The target, the uncharacterized protein YhfU from Escherichia coli O6:H1: MKKIGVAGLQREQIKKTIEATAPGCFEVFIHNDMEAAMKVKSGQLDYYIGACNTGAGAALSIAIAVIGYNKSCTIAKPGIKAKDEHIAKMIAEGKVAFGLSVEHVEHAIPMLINHLK

The starting binder, a 126-residue nanobody: EVQLVESGGGLVQPGGSLRLSCAASGRTSGIITMAWYRQAPGKGRELVAGITSAGTIVYADSVKGRFTISRDNAKNTLYLQMNSLRPEDTAVYYCVATVEYDSDDEDDYDNQEQYWGQGTLVTVSS

Here is the predicted structure of the unmutated complex.
């Protein structure tokens, strides 16, 4: 069972959305951004999901520093929804840290989770 | 575009100290993360310390308590104060910045770019 660390804003809602989208598929942990990122780097978590108000990059700031730029990506940003083909490409490239703006949580999280399960 | 120039490396005895500097120039207003990475001979690059634009600081466990990362925003300069140096700290140290750019292209999700300096060598040896 894969393990997801959720940080940033709306992390309780993100956890609920993951559990509703893919019941029994993931263990979901709510952490601050440093703790989640460190656990992904150490292999204690498989994925990092972080959301913020202003830009998906800001939600990823500590993940980029700890996990790595080449393993981090943005899946939705202000005014721009997530797309299936982009998420599929990011996963194929080995991305494990996913940032998004909070306005897209209800749309983007189910889409991401369906690709990760 | 961001340019990063490291300085302050050198040869130092175990237990000694060095202070690394990284001057950032160019489009620095979009920097969301700055960090020090190091690469020892025959090994991969590893994070040493990082600082976000919000001021969050992270350290690798191996340097916690000995190294201090800091930033002077007026000078666009990142620092790494390295105390109690050990031979295993010997490496090329790289300054790294991640910059976020605005984009109105609905198909462009890759609005971050990462820039690396050329590196500065730190040798800890008797």

The site comprised a helical stretch of the target from Ala58 to Tyr69, the loop before it, and a strand and loop running from Ser72 to Lys83. The nanobody's CDR1, CDR2 and framework lay on or beside the helical stretch, while CDR3 extended across the strand and both loops. Residues are numbered sequentially along each chain, not by an antibody scheme. Every structure and binding outcome here was computed, and none was measured.

The first variant changed Ser103 to Trp and Gln114 to Ile, both in CDR3. Per the model, binding moved downward relative to the starting design, which remained the incumbent, or best design so far. Ser103 had grazed target Lys77 and Ile80, and Gln114 had rested against target Tyr69. The variant could not be placed reliably, leaving no new contacts to explain the loss.

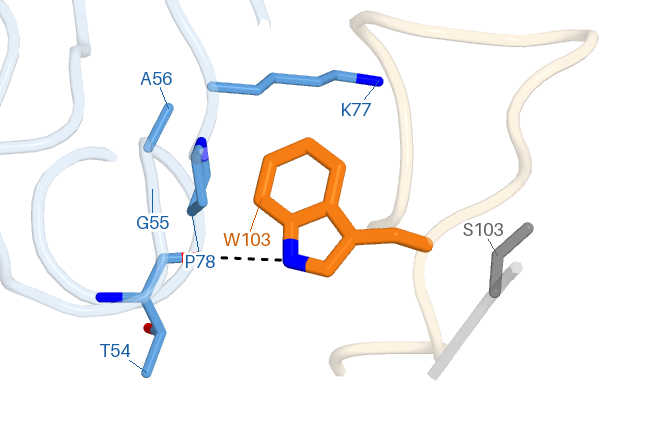
Ser103 to Trp near target Gly55, Ala56 and Lys77, with the old binder laid onto the new pose, the old side chain gray, the new one orange and target residues blue. In every panel, a dashed line is a polar contact in that particular model; the text counts only contacts that most of the models share.

For predicted binding, changing Glu106 to Ala in CDR3 was inconsequential. The glutamate had only brushed target Ile80 and Lys83, suggesting that its charge contributed little. Alanine hydrogen-bonded to Lys83 through its backbone, while framework Leu47 lost contact with target Ala65 and Val66. The change was not kept.

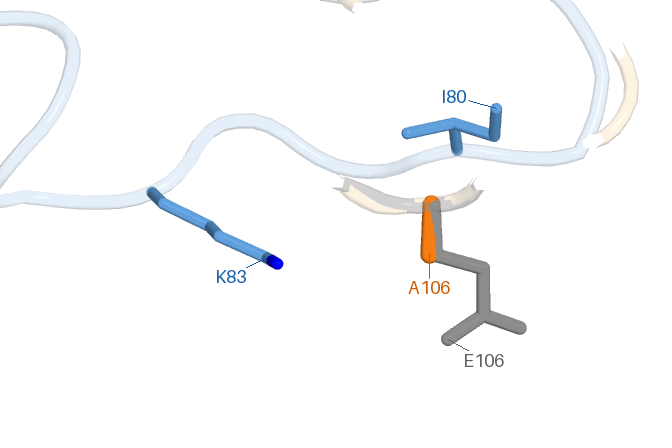
Glu106 to Ala beside target Ile80 and Lys83.

Changing Asp107 to Tyr, Asp108 to Glu and Gln114 to Ile in CDR3 was strongly unfavorable for modelled binding. Asp107 had formed a salt bridge with target Lys83, and the Asp108 backbone had bonded to target Lys77. Tyrosine cannot replace that charge pairing, but with no dependable pose, the blame could not be assigned.

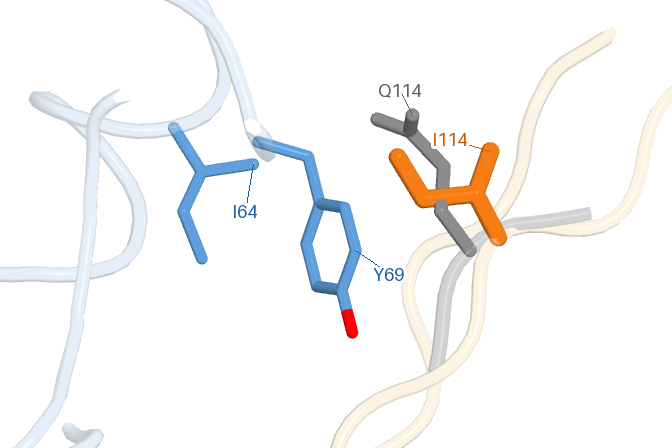
Gln114 to Ile beside target Ile64 and Tyr69.

Next came Gln114 to Glu alone, and predicted binding held. Glutamate, similar in shape to glutamine, still lay against target Tyr69, so the position appeared to tolerate a negative charge. Binder Ile32 and Tyr109 lost some packing, and the incumbent stayed.

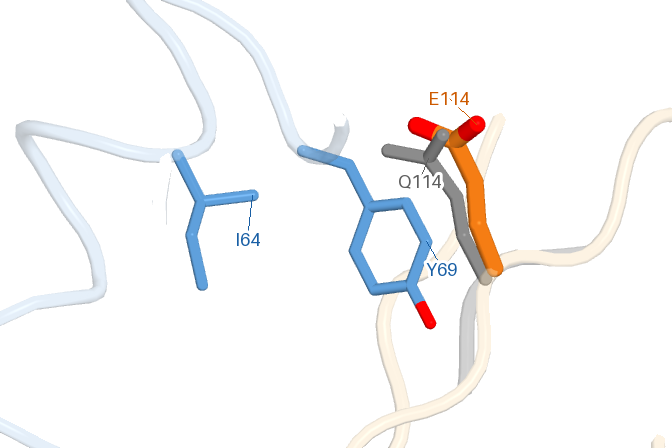
Gln114 to Glu beside target Ile64 and Tyr69.

With Glu106 to Pro, Asp110 to Asn and Gln112 to Arg in CDR3, the modelled association seemed to improve greatly, and this variant became the incumbent. Asp110 had made no steady contact, whereas Asn110 packed against target Cys73 and hydrogen-bonded to the Thr74 backbone. An amide can donate a hydrogen bond where a carboxylate cannot, which may suit this strand. Arg112 preserved the glutamine's bonds to target Tyr69 and Thr74, and Pro106 remained peripheral. A stiffer or less negative loop could also have helped, and no single change could be credited.

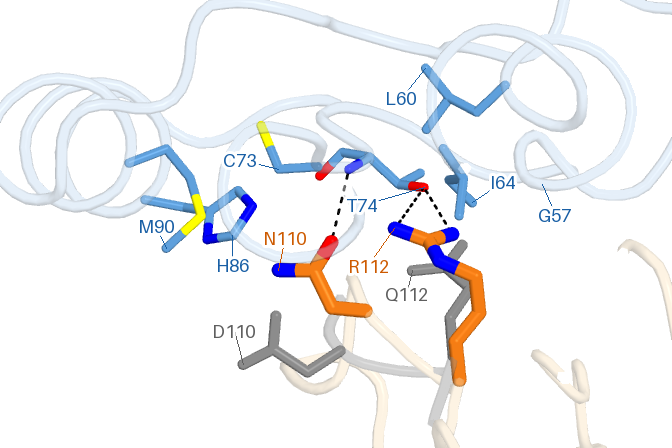
Gln112 to Arg and Asp110 to Asn among target Leu60, Ile64, Cys73 and Thr74.

After Thr52 to Val and Ser53 to Gly in CDR2, computed binding moved neither up nor down, and the pair was set aside. Valine covered target Ser61 and Ile62 as threonine had, and Gly53 added a backbone hydrogen bond to Ser61. Binder Thr33 and Glu100 lost their bonds to the backbone of target Ser61 and Gly57, respectively, so gains and losses may have cancelled.

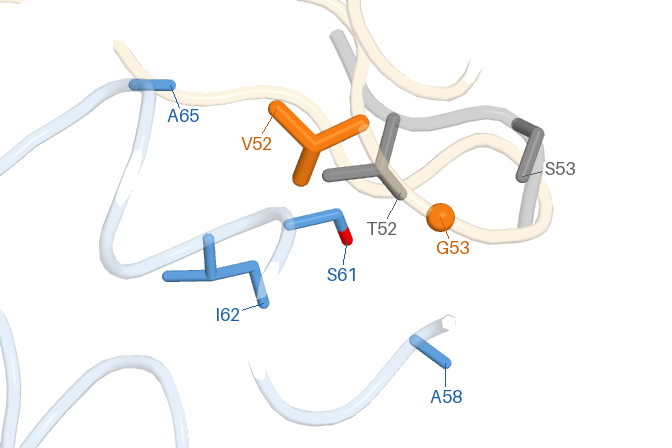
Thr52 to Val and Ser53 to Gly near target Ala58, Ser61 and Ile62.

For predicted binding, Glu100 to Gln with Asn110 to Leu in CDR3 was very harmful. Both original residues had hydrogen-bonded to the target backbone, at Gly57 and Thr74 respectively. Leucine's side chain cannot make such a bond, and glutamine removes a charge, but no trustworthy pose emerged to support either explanation.

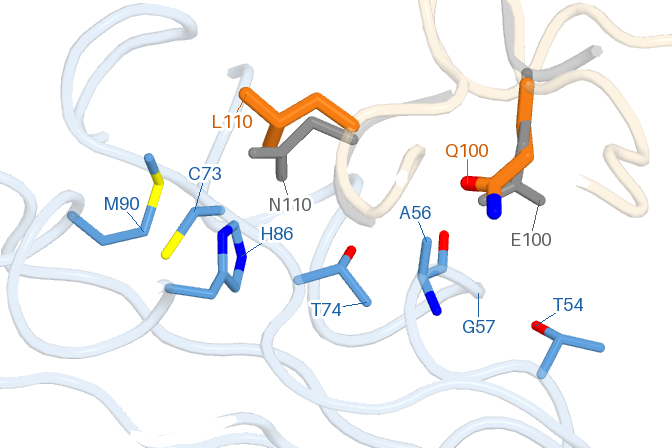
Asn110 to Leu and Glu100 to Gln near target Ala56, Gly57, Cys73 and Thr74.

Changing Thr28 to Ile and Met34 to Ser in the binder's CDR1 was slightly favorable for computed binding, and both were carried forward. Neither position touched the target steadily before or after, so the contacts did not explain this small gain.

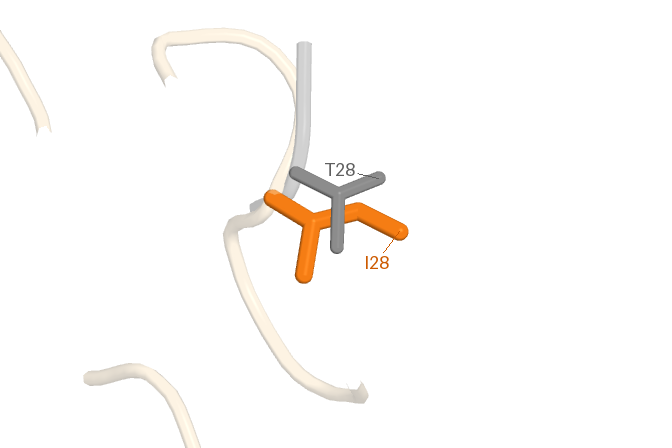
Thr28 to Ile, with no target residue close enough to be drawn.

Thr52 to Val was then tried alone, and predicted binding improved, giving a new incumbent. Valine replaced a hydroxyl with a methyl and still met target Ser61 and Ile62, plausibly a better match for the nonpolar isoleucine. Binder Ser53 gained packing against target Ala58 and a backbone bond to Ser61, while binder Thr33 traded its bond to Ser61 for packing. Gly53 may have masked this benefit earlier, although CDR1 had also changed since then.

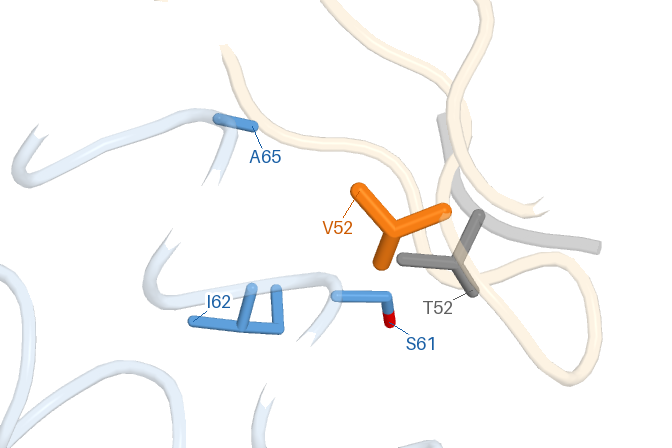
Thr52 to Val against target Ser61, Ile62 and Ala65.

With Arg112 to Ile, the modelled association seemed to deteriorate sharply. Isoleucine kept the backbone bond to target Tyr69 and packed against Ile64 and Tyr69, but the hydrogen bond to Thr74 disappeared. Binder Tyr109 and Asn110 also lost packing along the target strand. Added nonpolar contact apparently could not make up for those losses.

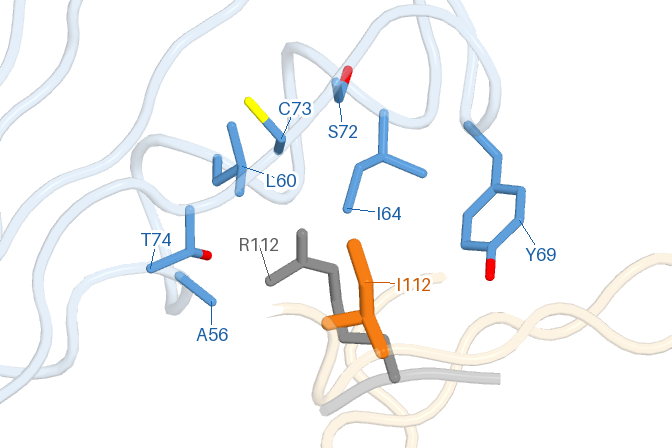
Arg112 to Ile among target Ile64, Tyr69, Cys73 and Thr74.

Per the model, binding after Ile28 to Thr, Pro106 to Asp and Asn110 to Ile moved far downward. Positions 28 and 106 still made little or no contact. Ile110 touched target Ala56, Thr74 and Lys77 but lacked asparagine's bond to the Thr74 backbone. That missing bond was a plausible cause, though the accompanying changes may have contributed.

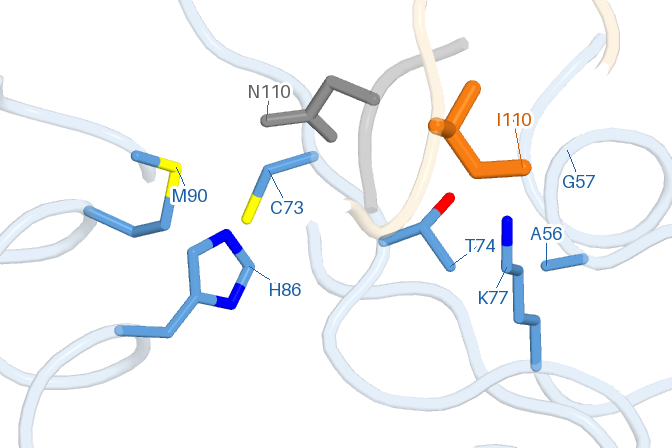
Asn110 to Ile near target Ala56, Cys73, Thr74 and Lys77.

Combining Ile32 to Asn, Ser53 to Leu and Arg112 to Trp, one in each CDR, was very harmful to predicted binding. Asn32 gained a hydrogen bond to target Ser61, while Leu53 gave up serine's bonds to that residue. Trp112 retained the bonds to target Tyr69 and Thr74 and spread over Leu60, Ile64, Ser72 and Cys73, as binder Thr98 lost contact with Ile64. Either the missing serine or the bulky ring could have been costly.

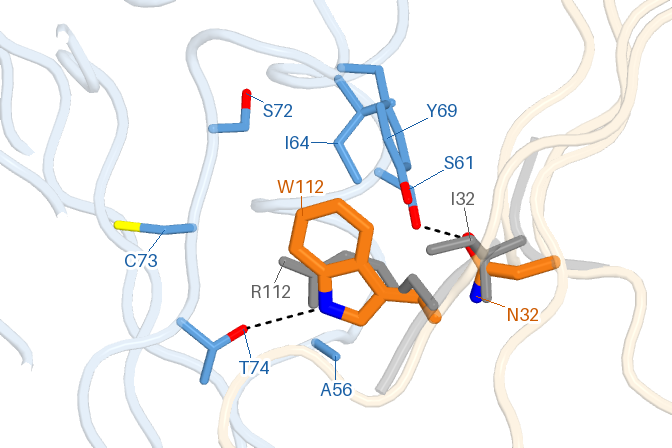
Arg112 to Trp and Ile32 to Asn near target Ser61, Ile64, Tyr69 and Thr74.

Changing Thr98 to Leu and Tyr109 to Leu in CDR3 was unfavorable for modelled binding. Position 98 kept its target partners, Ile64 and Tyr69. Leu109 preserved much of tyrosine's packing but lost contact with target Lys83 and the hydrogen bond to the Lys81 backbone. This suggested that tyrosine's reach and hydroxyl mattered, though that change was not tested alone.

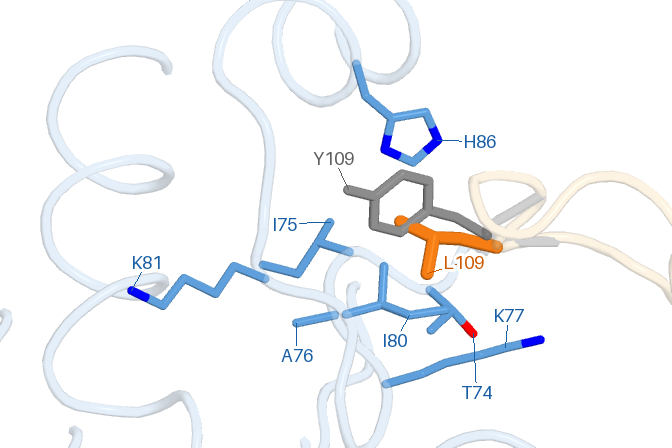
Tyr109 to Leu among target Ile75, Ala76, Ile80, Lys81 and His86.

When Glu100 was changed to Leu, predicted binding worsened greatly. In the incumbent, glutamate lay against target Ala56 and hydrogen-bonded to its backbone, whereas leucine merely skimmed Gly57 and Ala58. This glycine-rich loop offers mostly backbone, which probably suits a polar partner better than a hydrocarbon.

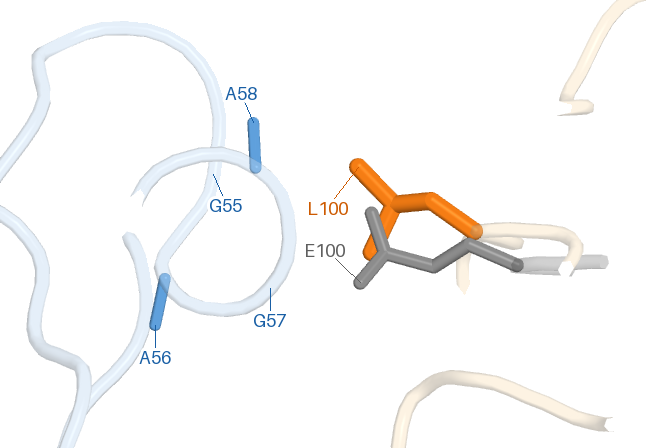
Glu100 to Leu beside target Gly55, Ala56, Gly57 and Ala58.

With Arg112 to Leu, the computed association seemed to weaken severely. As with isoleucine, the backbone bond to target Tyr69 survived, the bond to Thr74 vanished, and binder Tyr109 and Asn110 lost packing. The repeated pattern suggested that hydrogen bonding from position 112 helped seat the neighboring part of CDR3.

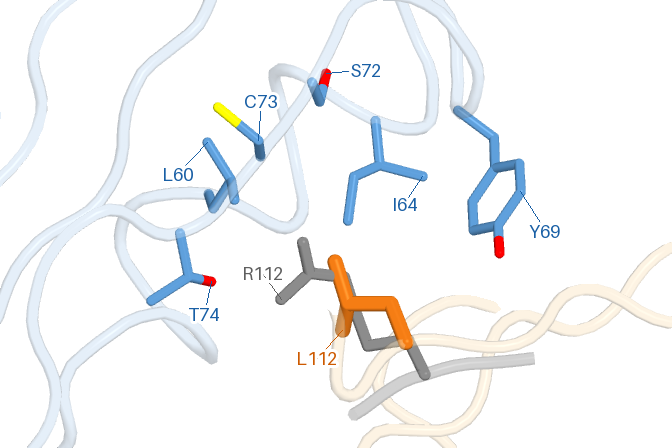
Arg112 to Leu among target Leu60, Ile64, Tyr69 and Thr74.

After Val58 to Met in CDR2, binding in the model stayed about level. Valine had touched target Met34, and the longer methionine also reached Ile62 and Ala65. Binder Ser53, however, lost its packing against target Ala58 and its backbone bond to Ser61, perhaps offsetting the gain. The change was not kept.

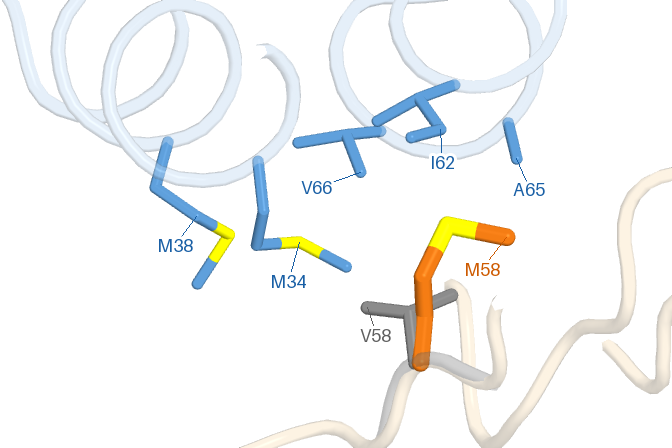
Val58 to Met near target Met34, Met38, Ile62 and Ala65.

The best design overall carried Thr28 to Ile, Met34 to Ser, Thr52 to Val, Glu106 to Pro, Asp110 to Asn and Gln112 to Arg. Its interface was modelled with confidence, and it was predicted to bind far better than the starting nanobody.

Its sequence: EVQLVESGGGLVQPGGSLRLSCAASGRISGIITSAWYRQAPGKGRELVAGIVSAGTIVYADSVKGRFTISRDNAKNTLYLQMNSLRPEDTAVYYCVATVEYDSDDPDDYNNREQYWGQGTLVTVSS

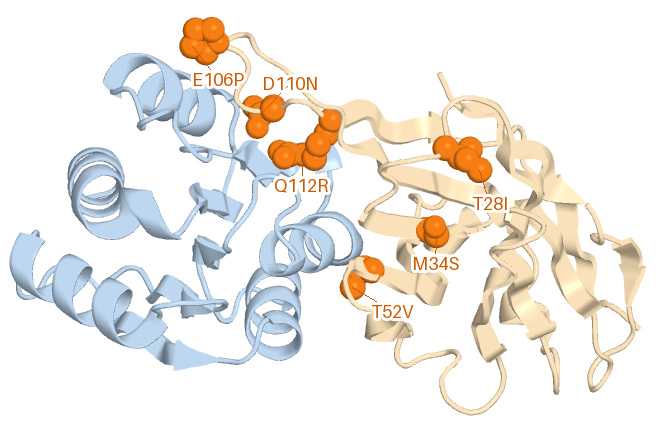
The whole final complex, with the target pale blue, the binder pale orange and the side chains that differ from the start as orange spheres.

Against this target, the predictions favored a CDR3 that combined packing with well-placed hydrogen bonds: Glu100 at the target's Ala56 loop, Asn110 and Arg112 at Thr74, and an aromatic Tyr109 reaching the Lys81 backbone. An acidic Asp107 paired with target Lys83. The evidence was firmest at positions 100 and 112, which were changed alone. Along the target helix, the predictions favored a small nonpolar Val52, with Ser53 beside it to bond to target Ser61. Binder positions 58, 106 and 114 tolerated methionine, alanine and glutamate, respectively, without benefit.

The predictions argued against aliphatic replacements at 100 and 112 and, less certainly, at 53, 109, 110 and 114, where they came only with other changes. Extra hydrophobic contact was not enough to rescue predicted binding when CDR3 gave up a hydrogen bond to target Thr74.